# Mutating a minibinder against a Flavobacteriales DUF255 protein

The starting design is a 79-residue minibinder with two helices and a C-terminal loop, set against a DUF255 domain-containing protein from Flavobacteriales, or possibly one domain of it. Nothing here has been measured: all structures and effects come from computational prediction.

Target sequence: MRACVAWIVLLWALFGAQPATAQHDVDLEQWRAWYREAAASQTGSVMVGHMASDCGTCEGHPLSHGFLAVSNLMVADELWNPLEKIEIFNAWQPVLESAVAALPEHPDLALLRLGVQTHVPSILNYSNNTRADRLLVERALAQGHWSTDRIHAAFVRDFLMYLKSL

Starting design: LRELIRERRRRRREKRRKFERWLEREIREFPEELREIFRRNPPEEARRLFEREVREFIEFVYISYALLKWEFDYLKLLQ

On the binder's first helix, Arg8 and Arg11 hydrogen-bond to the target backbone at Ala40 and Ser41, and Lys15 forms a salt bridge with target Asp77. Binder Lys18, Phe19 and Trp22 gather around target Trp80 and Pro82. The second helix rests on target Pro82 and Ile123, with binder Leu67 also reaching Ile86 and Leu124.

The loop sets Trp70, Phe72, Tyr74 and Leu77 against a largely hydrophobic stretch of the target, including Phe89, Met74, His119, Phe155 and Phe159. Each mutant is made from, and compared with, the current lead, which is initially this design.

## 1. Tyr62Glu, Ser64Asp, Ala66Val and Glu71Asp

Computed binding goes down sharply with these four mutations, and the binder can no longer be placed with confidence. In the lead, Ser64 lies against target Pro82 and Ala66 against Ile123, which Tyr62 also grazes. Glu71 is only marginally involved. New carboxylates beside nonpolar residues may be costly to shield from water, and valine may crowd the alanine's site, but no single cause can be separated.

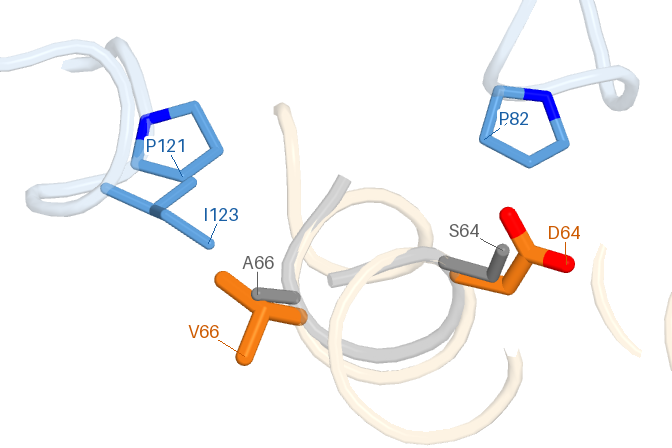
Binder Ala66Val and Ser64Asp near target Pro82, Pro121 and Ile123, with old side chains in gray, new ones in orange and target residues in blue. Here and below, any dashes link polar atoms that lie close in one sampled model; some don't hold up in repeat predictions, and the text doesn't count them.

## 2. Arg11Tyr, Lys15Gln, Phe60Tyr and Glu71Gln

This mutant ranks far worse and has no reliable bound position. Glutamine cannot reproduce the salt bridge from binder Lys15 to target Asp77, and tyrosine may not replace the hydrogen bond from Arg11 to the target's Ser41 backbone. These are plausible losses, although the lightly engaged Phe60 and Glu71 change too.

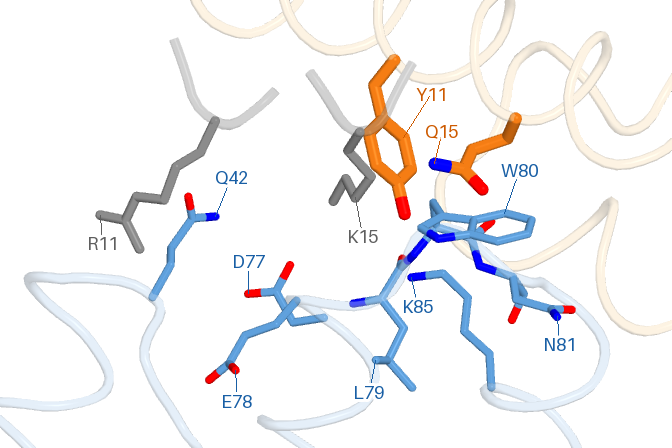
Binder Lys15Gln and Arg11Tyr, laid onto the earlier design's pose, near target Gln42, Asp77, Trp80 and Lys85.

## 3. Ile63Val

Ile63Val is predicted to be harmless, though it brings no gain and is not kept. Valine is one carbon smaller but still nonpolar and branched, and it meets target Ile123 as isoleucine does. The extra carbon appears dispensable.

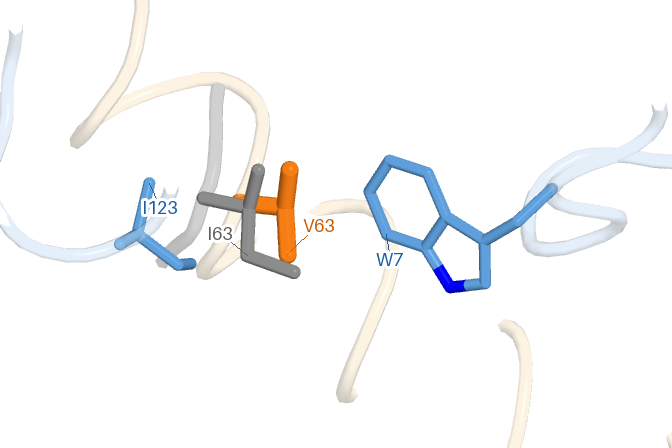
Binder Ile63Val beside target Trp7 and Ile123.

## 4. Arg8Lys, Leu67Glu, Leu68Phe and Phe72Leu

The modelled interaction gets much weaker with this set, leaving no trustworthy pose. Leu67Glu is a natural suspect because it puts a charge among target Pro82, Ile86, Ile123 and Leu124. However, Phe72Leu also removes a ring from beside target Met74, Val116 and His119, Arg8Lys shortens a hydrogen-bond donor, and Leu68Phe adds bulk near target Trp80. Any of them could contribute.

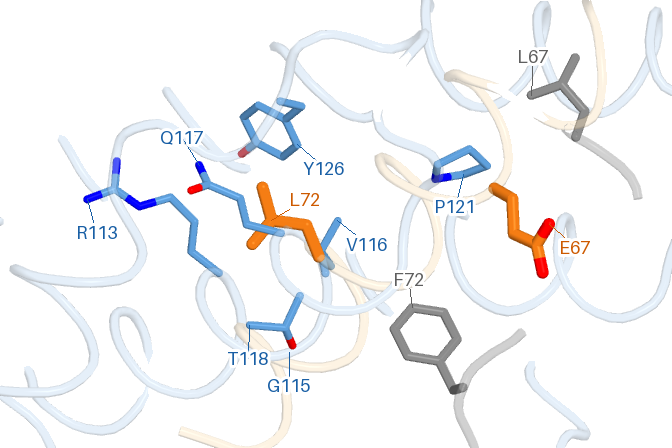
Binder Phe72Leu and Leu67Glu, laid onto the earlier design's pose, with target residues including Gly115, Val116, Pro121 and Tyr126.

## 5. Arg9Glu

Arg9Glu leaves computed binding about level, so the lead stands. Neither side chain at this first-helix position engages the target consistently, which probably explains why a charge reversal is tolerated. A backbone hydrogen bond appears between binder Leu67 and target Lys85 without an evident benefit.

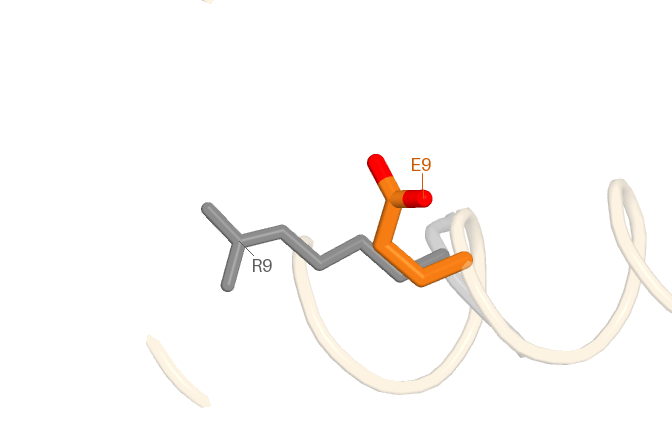
Binder Arg9Glu, with no target residue near enough to draw.

## 6. Arg9Glu, Arg28Glu, Arg40Glu and Glu59Ile

Together these mutations are predicted to be very harmful, and the pose becomes uncertain. None of the original residues holds a lasting contact with the target, so the contacts offer no explanation. The large shift toward negative charge, or the new hydrophobic residue on the second helix, might disturb the binder's own fold.

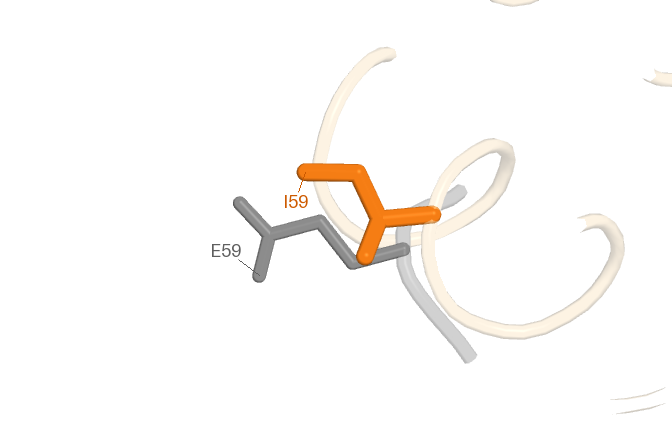
Binder Glu59Ile, with no target residue in drawing range.

## 7. Arg9Glu and Glu20Lys

The mutant carrying this pair ranks about the same as the lead and is set aside. The opposite charge swaps preserve net charge, and both lie on the first helix, clear of the target. Binder Trp70 loses contact with target Asp77, apparently at little cost.

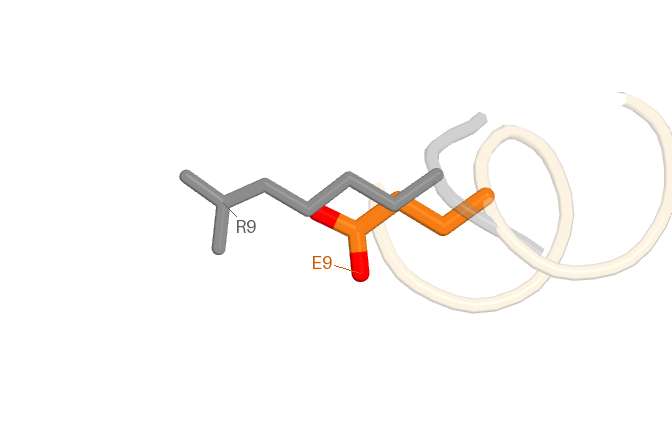
Binder Arg9Glu, with no target residue close enough to show.

## 8. Arg9Glu, Glu20Lys, Arg28Glu and Lys69Ala

With these four mutations computed binding goes up, and all are carried into a new lead. None of the positions makes steady target contact before or after. Elsewhere, the backbones of binder Leu67 and Trp70 gain hydrogen bonds to target Lys85, and binder Phe72 reaches target Leu73, while Trp70 again leaves Asp77.

The first two mutations were neutral as a pair, which points toward Arg28Glu, Lys69Ala or the combination. Removing a lysine next to Trp70 could help the end of the second helix settle near the positively charged target Lys85, but that effect is not isolated.

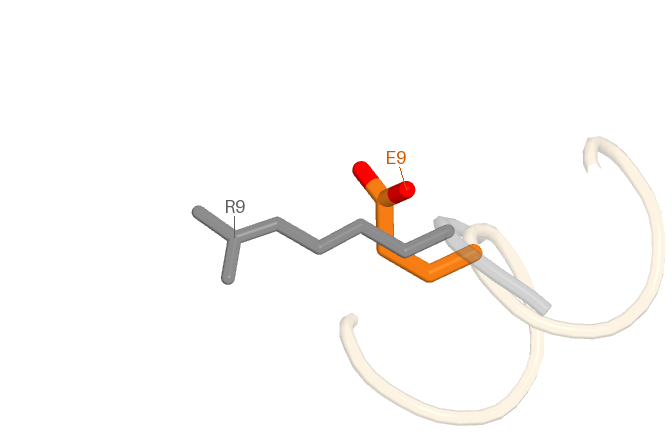
Arg9Glu in this mutant, with no target residue nearby to draw.

## 9. Glu7Arg and Arg40Glu

This double mutant is superior by the score and becomes the current lead. Both positions stay out of the interface, and binder Phe72 actually loses its backbone hydrogen bond to target Gln42, so contacts do not account for the gain. Redistributing charge within the binder may help.

The lead now holds three of the mutations from mutant 6. That casts suspicion on the fourth, Glu59Ile, although the accompanying changes here may instead compensate for the added negative charge.

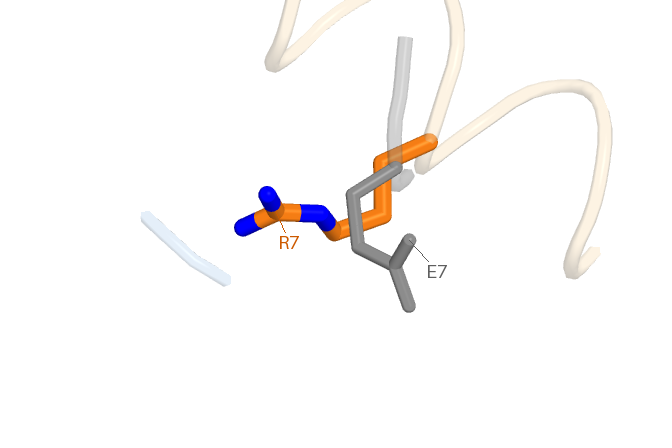
Binder Glu7Arg, too far from the target for any of its residues to be drawn.

## 10. Pro31Ile

The modelled interaction gets stronger with Pro31Ile, which is kept. Neither residue has a steady target contact. Isoleucine restores the backbone amide hydrogen that proline lacks and allows more conformations, so it may adjust how the first helix sits. Binder Tyr62 now rests on target Ile123, while binder Arg11 gives up its bond to the Ser41 backbone and is found bonding to that of target Gln42.

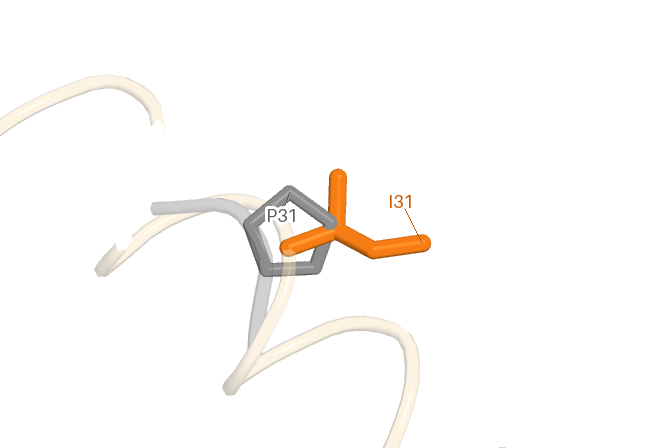
Binder Pro31Ile, with no target residue within drawing distance.

## 11. Phe60Tyr

Phe60Tyr makes little difference to computed binding and is not adopted. Either ring only brushes target Leu83, so the added hydroxyl seems easy to accommodate. Binder Tyr62 slips off target Ile123 without a clear penalty, suggesting that this contact is minor. The result also hints that the other mutations were responsible in mutant 2, though the background differs.

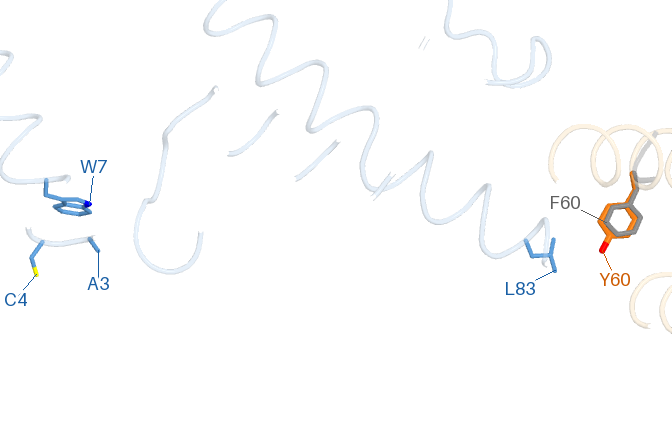
Binder Phe60Tyr near target Ala3, Cys4, Trp7 and Leu83.

## 12. Arg11Thr and Trp70Tyr

This pair ranks worse than the current lead. The short threonine loses Arg11's hydrogen bond to the target's Gln42 backbone. Tyrosine keeps Trp70's contacts with target Ala76, Lys85, Phe89, Val120, Pro121 and Leu124, and adds a hydrogen bond to the target's Leu73 backbone.

However, the backbones of binder Leu67 and Leu68 no longer bond to target Lys85. The smaller ring may fill the site less well, or the missing arginine may be the main cost.

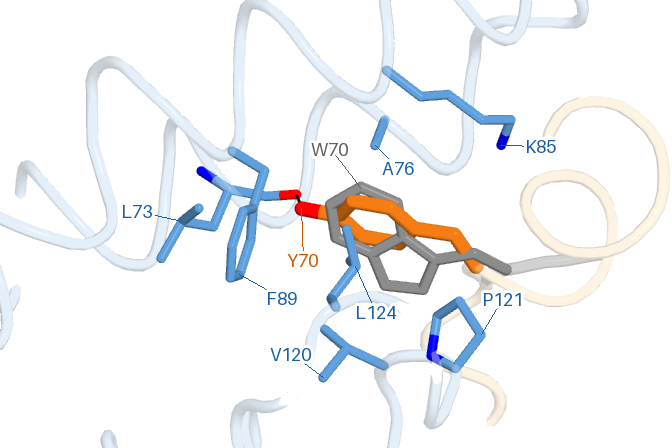
Binder Trp70Tyr among target Leu73, Ala76, Lys85, Phe89, Val120, Pro121 and Leu124.

## 13. Arg8Gln, Lys18Asn, Phe60Arg and Phe72Trp

Computed binding falls steeply for this mutant. Binder Gln8 loses the arginine's hydrogen bond to target Gln42, Asn18 still meets target Trp80, and Arg60 has no regular partner. Trp72 spreads onto target Tyr35, Ala39 and Gly115 while leaving Leu73.

Binder Arg11 regains its bond to target Ser41, but Trp22, Tyr62 and Leu68 lose their links to target Leu83, Ile123 and Lys85, respectively. The larger ring may displace the binder, though the other mutations could equally be responsible. A residue can touch more of the target while the design as a whole ranks worse.

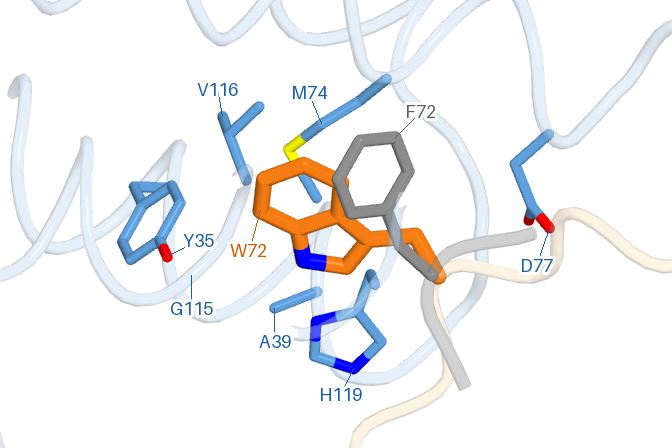
Binder Phe72Trp with target Tyr35, Ala39, Met74, Asp77, Gly115, Val116 and His119.

## 14. Tyr74Thr

Tyr74Thr is predicted to be harmful. The binder's tyrosine hydrogen-bonds to target Tyr35 and lies against Ala39, His119, Phe155 and Phe159. Threonine stays beside target Ala39 and bonds to the backbone there and at Ala40, but loses all the aromatic partners. Binder Lys15 and Tyr62 also lose contact with target Leu79 and Ile123. The new hydrogen bonds apparently cannot replace a ring that reaches into this aromatic cluster.

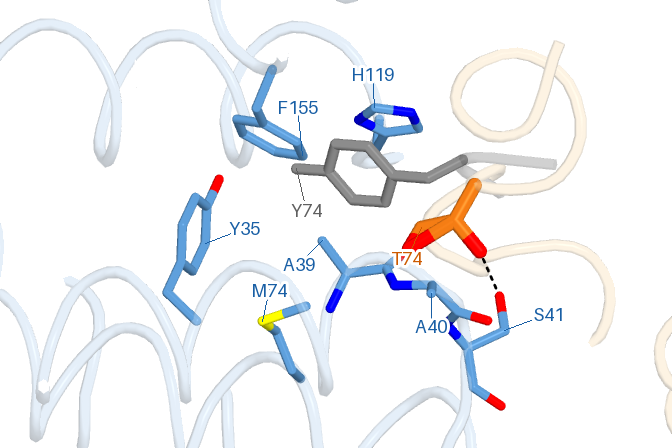
Binder Tyr74Thr near target Tyr35, Ala39, Ala40, His119 and Phe155.

## 15. Asp73Ser

The Asp73Ser mutant is inferior by the score. The backbone of binder Asp73 hydrogen-bonds to target His119, whereas serine only skims His119 and Tyr162. Binder Tyr74 gains packing against target Tyr35, but Trp22, Tyr62 and Leu68 lose the same links as in mutant 13. Since serine has the same backbone atoms, aspartate probably acts indirectly by holding the loop in a suitable shape.

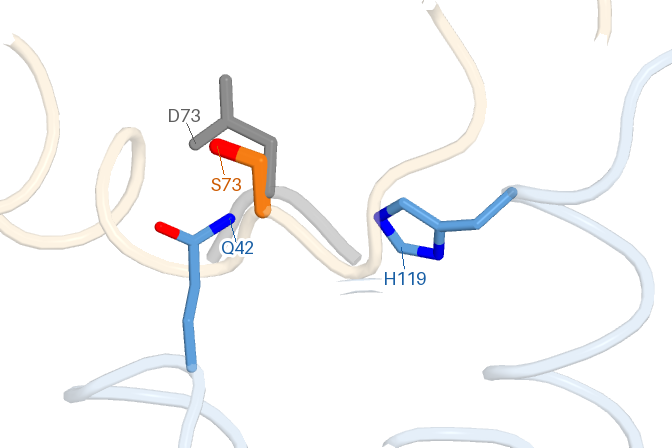
Binder Asp73Ser beside target Gln42 and His119.

## 16. Arg47Glu

The modelled interaction is essentially unchanged by Arg47Glu, and the mutation is not retained. This second-helix position has no persistent target contact with either charge, consistent with the lack of effect.

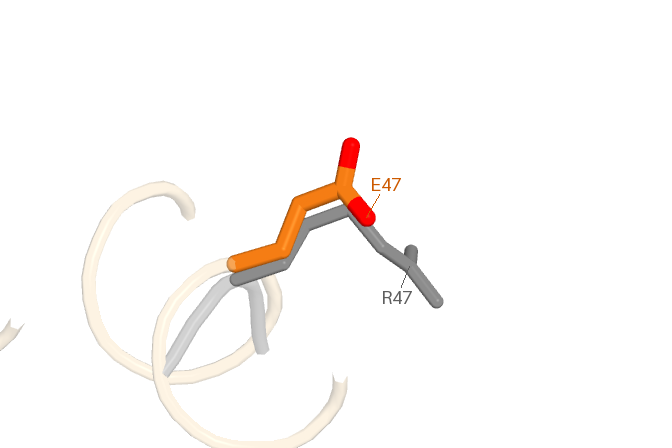
Binder Arg47Glu, with no target residue close enough to include.

## The final design and what the target wants

The best design overall is mutant 10, which ranks far better than the start and has a confidently predicted interface. It carries Glu7Arg, Arg9Glu, Glu20Lys, Arg28Glu, Pro31Ile, Arg40Glu and Lys69Ala.

Final design: LRELIRRRERRRREKRRKFKRWLEREIEEFIEELREIFRENPPEEARRLFEREVREFIEFVYISYALLAWEFDYLKLLQ

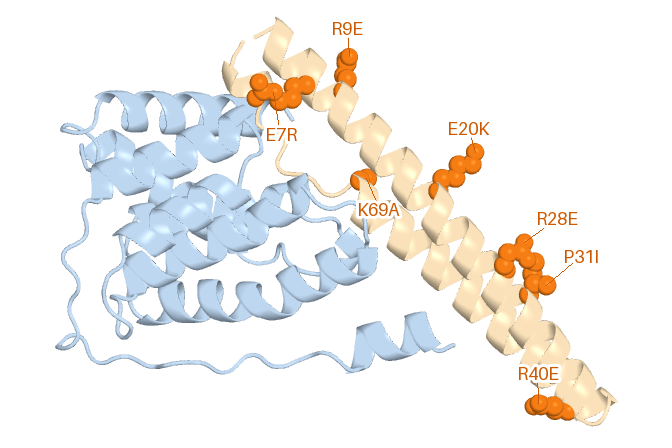
The final complex, with the target in pale blue, the binder in pale orange and side chains that differ from the start as orange spheres.

None of the retained mutations contacts the target steadily. The predictions therefore favor keeping the original interface side chains and tuning the structure behind them.

In the binder's loop, the clearest predicted preferences are for tyrosine at 74, facing the target's aromatic cluster, and aspartate at 73. The modelled interface also relies on Trp70, Phe72 and Leu77 to cover hydrophobic surface, although none was mutated alone.

On the second helix, the models favor nonpolar Leu67 against target Pro82, Ile86, Ile123 and Leu124, with the binder backbone at 67, 68 and 70 available to target Lys85. Position 63 accepts isoleucine or valine, and position 60 phenylalanine or tyrosine. On the first helix, they favor keeping the long hydrogen-bond donors Arg8, Arg11 and Lys15 toward target Gln42 and Asp77, and aromatic Phe19 and Trp22 over target Pro82.

The predictions argue against trading the ring at binder position 74 for a small polar side chain, or Asp73 for serine. On evidence from combined mutations only, they also discourage acids facing target Pro82 and Ile123, resizing the rings at binder positions 70 and 72, and replacing those long basic side chains.